Scientist: The target is a bacterial glyoxalase-like domain-containing protein.

Target sequence: MPTHNQIDLVEFPVADDRGLRGARAFYESAFDWTFTDYGEYLDTSDSGTVAGFNAVADDHRQTMPMVVIYVDDLEAARSRVTDAGGTVLHDIYAFPGGRRFHFADPAGNELAVWSA

Starting antibody Fv: VH: EVQLVESGAEVKKPGSSVKVSCKASGDTISSYAISWVRQAPGQGLEWMGGIIPILGETNYAQKFQGRVTITADESTSTAYMELSSLRSEDTAVYYCARAKLYVLSRQYYPRGMDVWGQGTTVTVSS VL: QSALTQPASVSGSLGQSVTISCTGSSSDIGGYIFVSWYQQHPGKAPNLMIYDTNRASGVSNRFSGSKSGNTASLTISGLQAEDEADYYCSSYTSDGKFVFGGGTKLTVL

Predicted starting complex, target first:
Amino acid sequence: MPTHNQIDLVEFPVADDRGLRGARAFYESAFDWTFTDYGEYLDTSDSGTVAGFNAVADDHRQTMPMVVIYVDDLEAARSRVTDAGGTVLHDIYAFPGGRRFHFADPAGNELAVWSA
Amino acid sequence: EVQLVESGAEVKKPGSSVKVSCKASGDTISSYAISWVRQAPGQGLEWMGGIIPILGETNYAQKFQGRVTITADESTSTAYMELSSLRSEDTAVYYCARAKLYVLSRQYYPRGMDVWGQGTTVTVSS
Amino acid sequence: QSALTQPASVSGSLGQSVTISCTGSSSDIGGYIFVSWYQQHPGKAPNLMIYDTNRASGVSNRFSGSKSGNTASLTISGLQAEDEADYYCSSYTSDGKFVFGGGTKLTVL
């Protein structure tokens, strides 16, 4: 079970299948990571936390590696983020198995927050 | 290209059990959802249960709970379905099928079943 | 678990379009639940046609899928003789189980 208010994974954006194969080869060679291949997505736990490599094209795609935080209540988290000075970049959207939103922290880093 | 090859046809007596195998060639089964779906003569498709080996998850349709056991041997890329206490109503073609997993934010959800085995005919008669 | 409801049969003439419906409870088909469609010719294993709104690899663009509320639809345009088959909808429900509709026999006139 993921833990409320904790980093759950890091997601790396990848443009396409060629990029996925390149990323796999790079991290296997440089850091001895091993990957599970889901087609348009790879993941590994050899990174210490879960690292996911996402090549799915959609409207919510970030441009840099992105920390993803799990919360129990996504709407409450969105309110707390904005009240604390964050800016919503992609409002709550659904995916199979959950919902998430993206925000910029006050330093300009893009993160996501997800809930089941 | 991935193929699922099932074990051969079986003729069984009521009260016995049958174990059908499903071997994936050309790929692993670990990161897929493997389902067992049966079809009685002239009837529709009926999901019996499935396994997602990498997650250690096994689920059964309520109708078959207690009579069906689904397992996987990742080292041989083979899934198994065992149905016990057979009855004449269990006469059917038994398919294995795999589905790719949609993955986002560590959620793993089966998509459609894109590869199917050829089907195993199980006949239950006295 | 509850079945998805499909009409028992539909028919259409060569070159026409038909739509096959699939309706269920919100826990079986509502919200963000993926719906898939399968074609089955007599004596053959089912073949995946649509998963969610995407066509499976190699499937003609005459096949399209959609979902609104608790109803999914498969539309087949430009009907051809080989489209005559049984069609099943399926979903992966919130309790981690697949369910199938009862199937629809498509007759091409």
């Amino acid at each position: 079970m993921p833990t409320h208010n904790q980093i759950d994974l890091v997601e790396f954006p990848v443009a396409d299948d060629r990029g996925l194969r390149g990323a796999r080869a790079f991290y296997e060679s440089a850091f001895d990571w091993t990957f599970t291949d889901y087609g348009e997505y790879l993941d590994t736990s050899d990174s210490g936390t879960v690292a996911g490599f996402n090549a799915v094209a959609d409207d919510h795609r970030q441009t840099m590696p992105m920390v993803v935080i799990y919360v129990d209540d996504l709407e409450a988290a969105r309110s707390r983020v904005t009240d604390a000075g964050g800016t919503v970049l992609h409002d709550i959207y659904a995916f199979p198995g959950g919902r998430r939103f993206h925000f910029a922290d006050p330093a300009g880093n893009e993160l996501a927050v997800w809930s089941a | 290209e991935v193929q699922l090859v099932e074990s051969g046809a079986e003729v069984k007596k009521p009260g016995s059990s049958v174990k059908v195998s499903c071997k994936a060639s050309g790929d692993t089964i670990s990161s897929y959802a493997i389902s067992w779906v049966r079809q009685a003569p002239g009837q529709g498709l009926e999901w019996m249960g499935g396994i997602i080996p990498i997650l250690g998850e096994t689920n059964y349709a309520q109708k078959f709970q207690g009579r069906v056991t689904i397992t996987a041997d990742e080292s041989t890329s083979t899934a198994y379905m065992e149905l016990s206490s057979l009855r004449s109503e269990d006469t059917a073609v038994y398919y294995c099928a795999r589905a790719k997993l949609y993955v986002l934010s560590r959620q793993y959800y089966p998509r459609g079943m894109d590869v199917w085995g050829q089907g195993t005919t199980v006949t239950v008669s006295s | 678990q509850s079945a998805l409801t499909q009409p028992a049969s539909v028919s259409g003439s060569l070159g026409q379009s038909v739509t096959i419906s699939c309706t269920g409870s919100s826990s079986d088909i509502g919200g963000y639940i993926f719906v898939s469609w399968y074609q089955q010719h007599p004596g053959k294993a089912p073949n995946l046609m649509i998963y969610d709104t995407n066509r499976a690899s190699g499937v003609s663009n005459r096949f399209s899928g959609s979902k609104s509320g608790n109803t999914a639809s498969l539309t087949i345009s430009g009907l051809q003789a080989e489209d005559e088959a049984d069609y099943y909808c399926s979903s992966y429900t919130s309790d981690g189980k697949f369910v199938f509709g009862g199937g629809t026999k498509l007759t091409v006139l």

Colleague: All structures and effects here are computed predictions, with no binding measurements behind them.

Scientist: Numbering each chain sequentially, with H: for heavy, L: for light and no prefix for the target, what does H:S105→A/H:Y109→L do?

Colleague: It is predicted to weaken binding greatly. H:S105 sits against the target's F95 and W114 and hydrogen-bonds to R100, while H:Y109 rests on P96. The mutant gives up both the serine hydroxyl and the aromatic ring, but it cannot be placed reliably on the target, and neither loss can be singled out.

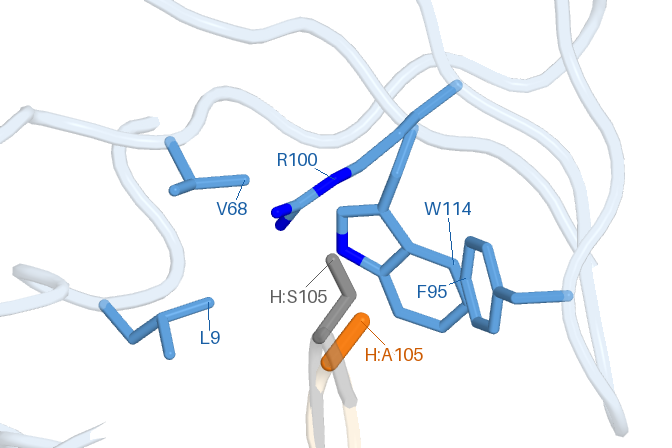
H:S105→A near target F95, R100 and W114, with the old side chain gray, the new one orange and target residues blue. These views use one predicted model apiece and draw its polar contacts as dashes; some don't hold up in repeat predictions, and the text doesn't count them.

Scientist: What about H:L104→F?

Colleague: It ranks worse than the starting design. This CDR-H3 leucine lies against F95 and R100. A rigid ring may fit less easily there, though the mutant's placement is too uncertain to tell.

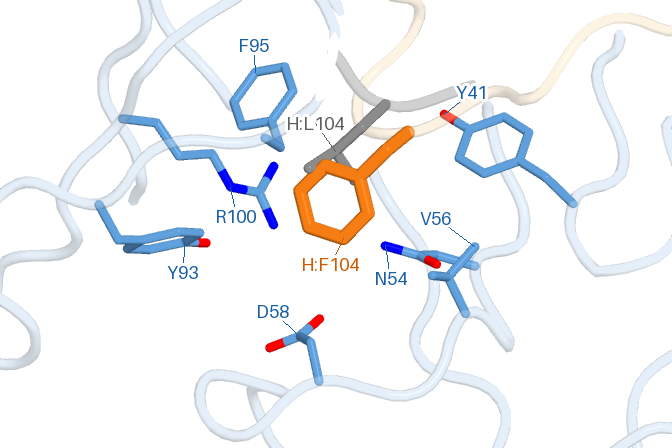
H:L104→F, with target residues including Y93, F95 and R100.

Scientist: And H:Y102→N, in the same loop?

Colleague: That is predicted to be beneficial, and it becomes the running best. The tyrosine leans on P96, whereas asparagine only grazes V56. Elsewhere, H:I54 gains contact with Y38 as H:V103 loses it, and the H:S105 backbone forms a hydrogen bond to E11. The benefit may come from the loops settling differently.

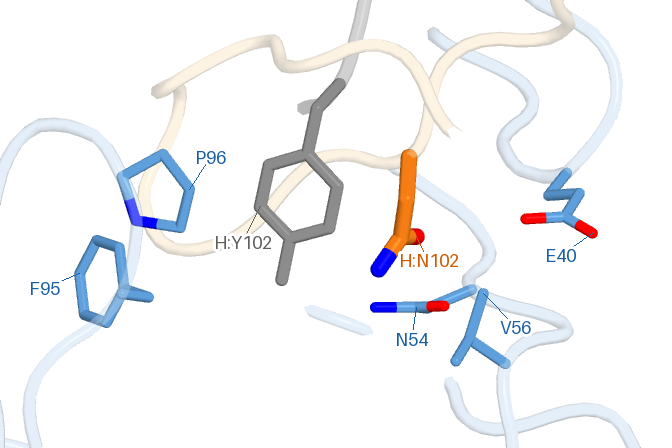
H:Y102→N near target V56, F95 and P96.

Scientist: Keeping that asparagine, how does H:L101→F/H:Y109→S fare?

Colleague: It ranks far worse. The leucine contacts Y38 and the tyrosine P96, and with one enlarged and the other made small and polar, no dependable binding arrangement emerges. Either replacement could be responsible.

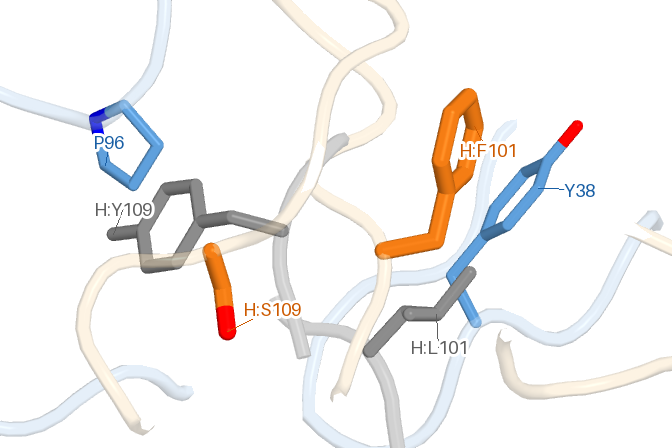
H:L101→F/H:Y109→S beside target Y38 and P96.

Scientist: What happens with H:R106→K/H:Y109→F?

Colleague: The pair is predicted to strengthen binding, and both join the running best. Lysine preserves arginine's salt bridge to D8 and its contacts with L9 and V50. Phenylalanine keeps P96 and also reaches F95. A ring without a hydroxyl plausibly suits that nonpolar patch, but the credit cannot be divided between the replacements.

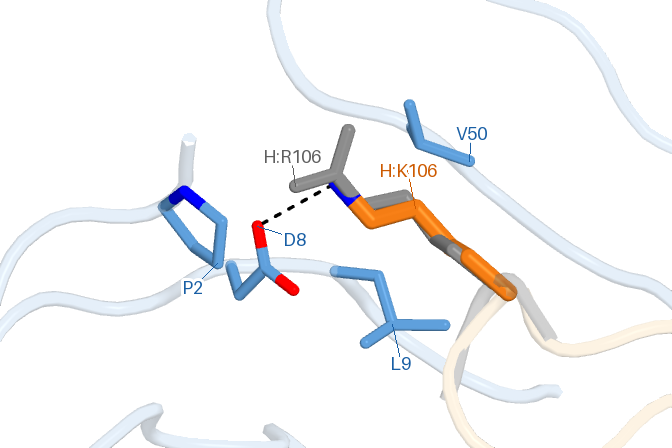
H:R106→K among target D8, L9 and V50.

Scientist: How about H:L101→I?

Colleague: It is inferior by the score. Leucine only brushes Y38 and V56, while isoleucine settles against Y38. H:S31 gains a hydrogen bond to the D37 backbone and H:K106 adds packing against D8, but the H:S105 backbone loses its bond to E11. These mixed changes do not clearly explain the decline.

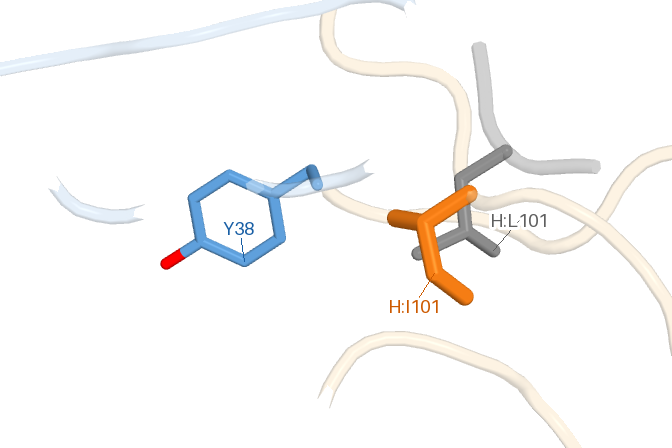
H:L101→I next to target Y38.

Scientist: What does H:S105→H do?

Colleague: It is predicted to be strongly deleterious. In the running best, this serine touches W114 and hydrogen-bonds to R100 and, through its backbone, to E11. The mutant has no trustworthy modelled position, but a histidine ring is probably too large for the space.

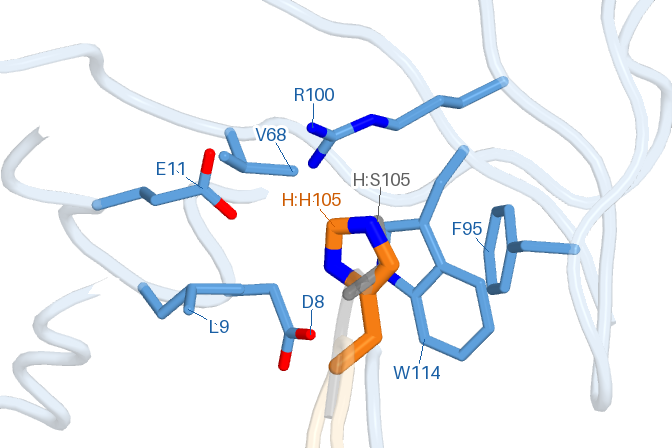
H:S105→H amid target E11, F95, R100 and W114.

Scientist: And H:L104→Y?

Colleague: This is predicted to diminish binding. Tyrosine retains leucine's contacts with F95 and R100, adds Y93 and hydrogen-bonds to D58, while H:Y108 picks up Y41. The added contacts do not account for the result. Since phenylalanine also loses ground here, aromatic bulk may carry a cost.

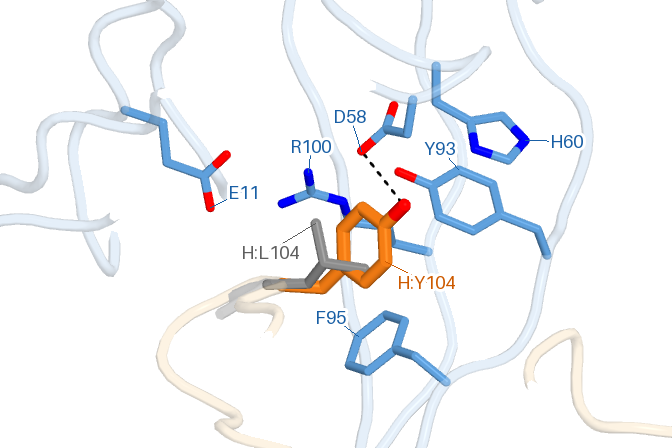
H:L104→Y with target D58, Y93, F95 and R100.

Scientist: How does H:Y108→V compare?

Colleague: It ranks far better and is carried forward. Tyrosine lies against Y38 and hydrogen-bonds to D43; valine keeps only the Y38 contact. H:L101 and H:V103 now close on Y38 too, and H:S31 bonds to the D37 backbone, although H:L104 loses touch with R100. The smaller nonpolar side chain seems to let its neighbours gather around Y38, which may outweigh the lost hydrogen bond.

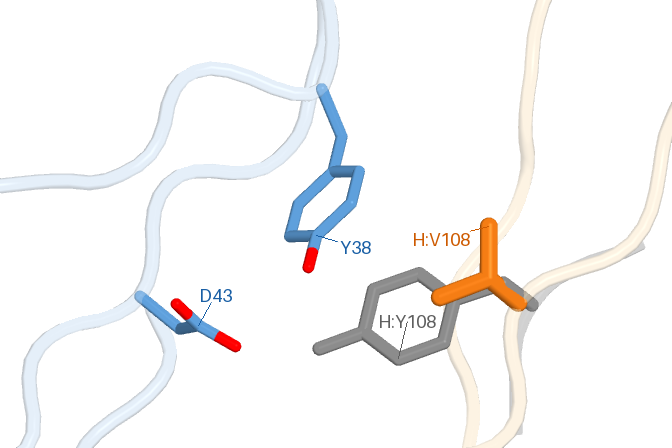
H:Y108→V beside target Y38 and D43.

Scientist: On that background, what about H:L55→Y/H:K100→Y?

Colleague: Binding is predicted to weaken sharply. In CDR-H2, H:Y55 keeps leucine's contact with Y38 and adds a hydrogen bond to it. In CDR-H3, the salt bridge from H:K100 to E40 disappears, and the tyrosine there finds no stable partner. H:S31 and H:I54 also lose Y38. The missing charge is a plausible cause, but neither replacement appears alone.

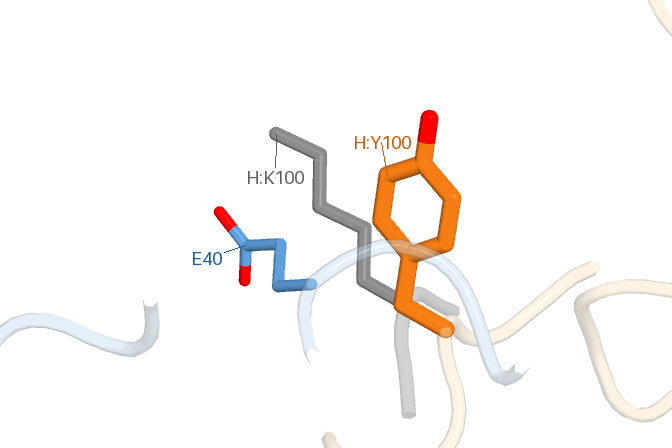
H:K100→Y near target E40.

Scientist: What is the effect of H:L104→E?

Colleague: It is predicted to be neutral, so leucine stays. Glutamate maintains the F95 contact and forms a salt bridge with the target's R100, but it also approaches the negatively charged D58. Attraction and repulsion may roughly cancel.

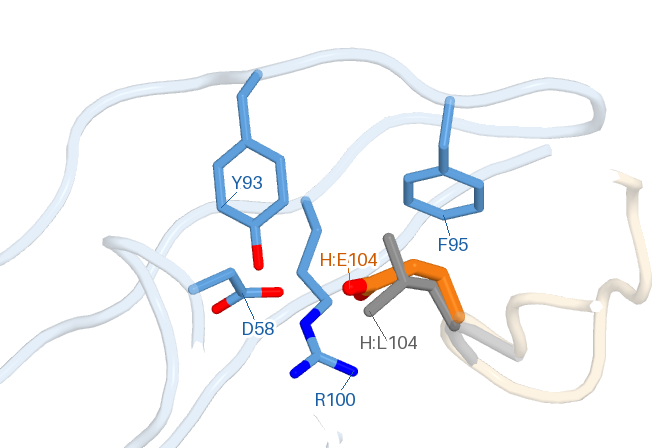
H:L104→E among target D58, F95 and R100.

Scientist: And H:Q107→G?

Colleague: That mutant is far inferior by the score. Glutamine fits against F95, G97 and W114, whereas glycine merely skims F95, P96 and G97. Among other shifts, H:L101 loses Y38 and H:K106 loses L9. Removing the side chain probably leaves a gap and loosens the loop.

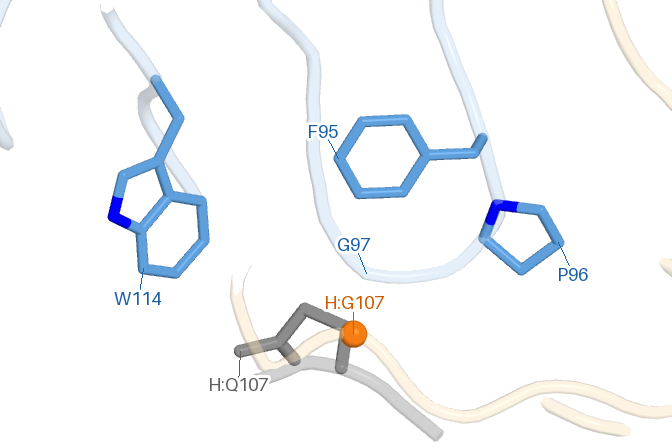
H:Q107→G with target F95, P96, G97 and W114.

Scientist: How does H:K106→Y fare?

Colleague: It ranks worse. Tyrosine still meets L9 and V50, and it reaches W114 as H:Q107 loses that contact. The salt bridge to D8 gives way to packing and a hydrogen bond with its backbone. Arginine and lysine both pair with D8, suggesting that positive charge matters here.

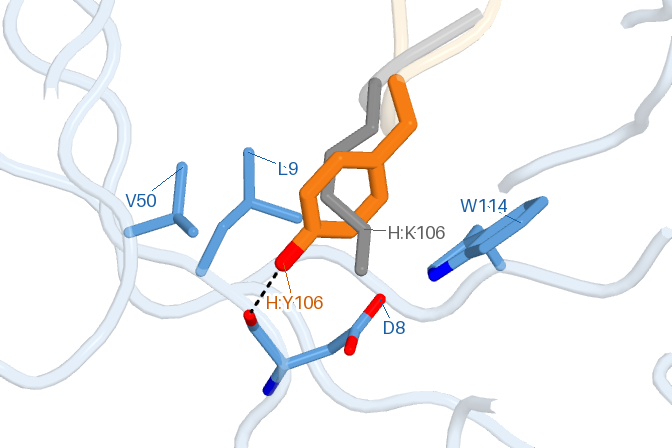
H:K106→Y near target D8, L9, V50 and W114.

Scientist: On the light chain, what does L:I33→V do?

Colleague: It ranks about the same, and isoleucine is retained. Either residue at this CDR-L1 position contacts A94 and F95, so isoleucine's extra carbon appears to contribute little.

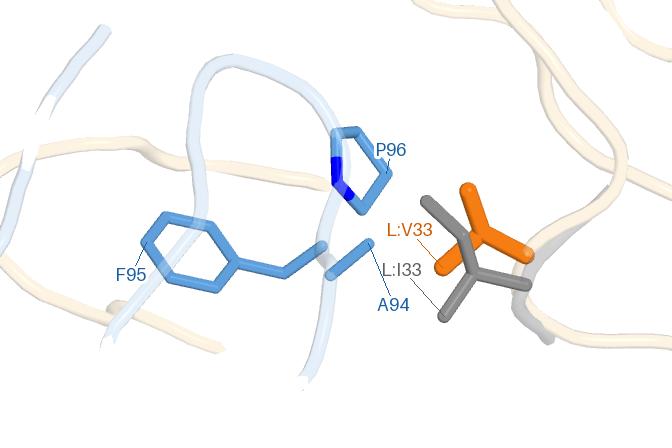
L:I33→V beside target A94, F95 and P96.

Scientist: What about H:S31→D/H:S105→T?

Colleague: Together they are predicted to diminish binding greatly. In CDR-H1, aspartate stays on Y38 and trades serine's hydrogen bond to the D37 backbone for one to the G39 backbone, but puts its negative charge near that of D37. Threonine keeps the F95, W114 and R100 interactions and adds L9, while H:K106 loses L9 and H:Q107 loses W114. Repulsion, crowding by the added methyl, or both could be at work.

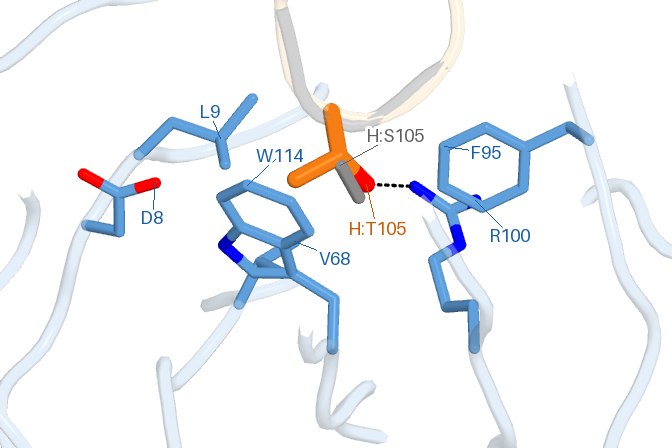
H:S105→T amid target L9, F95, R100 and W114.

Scientist: What happens with H:F109→N?

Colleague: It is predicted to be highly deleterious. Phenylalanine covers F95 and P96; asparagine keeps P96 and bonds to its backbone but loses F95. L:I33 also leaves A94 and F95, and L:Y92 leaves P96, although L:Y32 and H:L104 gain contacts. The ring seems to hold this nonpolar cluster together, consistent with the poor showing of the double mutants carrying leucine or serine here.

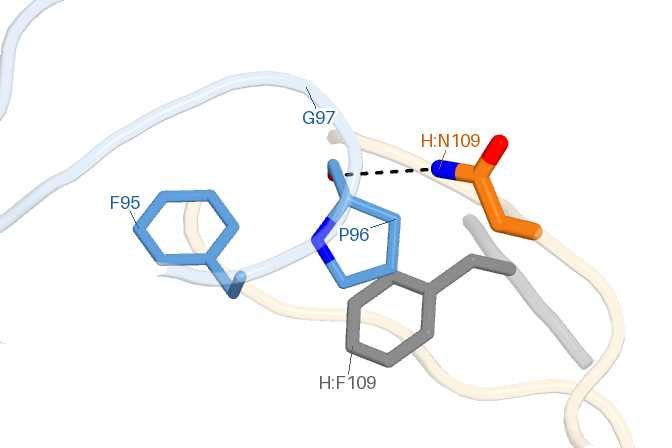
H:F109→N next to target F95, P96 and G97.

Scientist: And L:G96→K?

Colleague: It is predicted to leave binding essentially unchanged, so glycine remains. Neither residue at this CDR-L3 position makes lasting contact with the target.

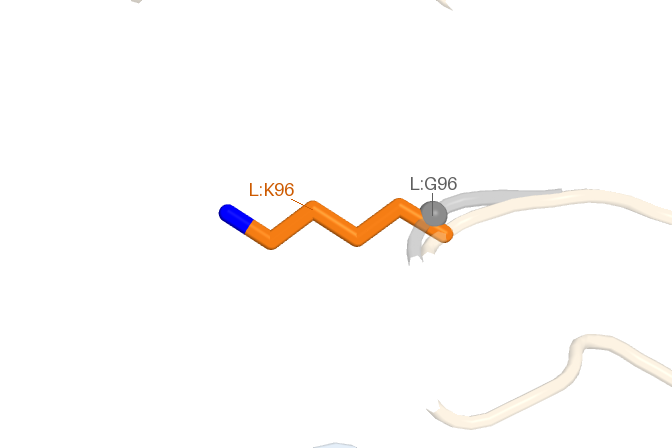
L:G96→K, with no target residue close enough to draw.

Scientist: Which design is best overall?

Colleague: The one carrying H:Y102→N/H:R106→K/H:Y108→V/H:Y109→F. It ranks far better than the start, and its interface is predicted with confidence.

Its sequence: VH: EVQLVESGAEVKKPGSSVKVSCKASGDTISSYAISWVRQAPGQGLEWMGGIIPILGETNYAQKFQGRVTITADESTSTAYMELSSLRSEDTAVYYCARAKLNVLSKQVFPRGMDVWGQGTTVTVSS VL: QSALTQPASVSGSLGQSVTISCTGSSSDIGGYIFVSWYQQHPGKAPNLMIYDTNRASGVSNRFSGSKSGNTASLTISGLQAEDEADYYCSSYTSDGKFVFGGGTKLTVL

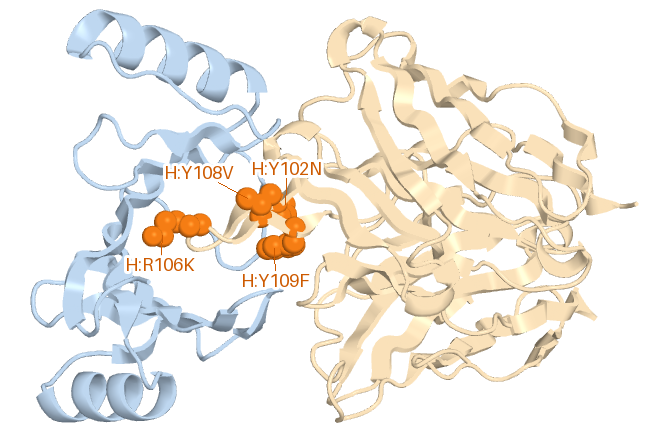
The whole final complex, with the target pale blue, the binder pale orange and side chains that differ from the start as orange spheres.

Scientist: So what does this target want from a binder?

Colleague: The predictions favor an interface led by CDR-H3 that covers two nonpolar patches. Around the target's Y38, they favor aliphatic side chains: H:L101, H:V103 and a compact H:V108, supported by H:I54 and H:L55, with H:S31 bonding to the D37 backbone. Over F95 and P96, they favor an aromatic ring at H:109, flanked by L:I33, L:F34 and L:Y92. Beside W114, they favor a small serine at H:105 that bonds to R100, and a space-filling glutamine at H:107.

Positive charges complete the modelled interface, with H:K106 facing D8, and H:K100 and H:R111 facing E40. Asparagine is preferred to tyrosine at H:102, while H:104 accepts leucine or glutamate and L:33 isoleucine or valine.

The predictions argue against aromatic rings at H:104, H:105 and H:106, isoleucine at H:101, glycine at H:107 and losing the ring at H:109. An acid at H:31 and loss of the charge at H:100 are also suspect, though each appears only in a double mutant. An extra hydrogen bond is no guarantee of a better rank, especially when the surrounding packing suffers.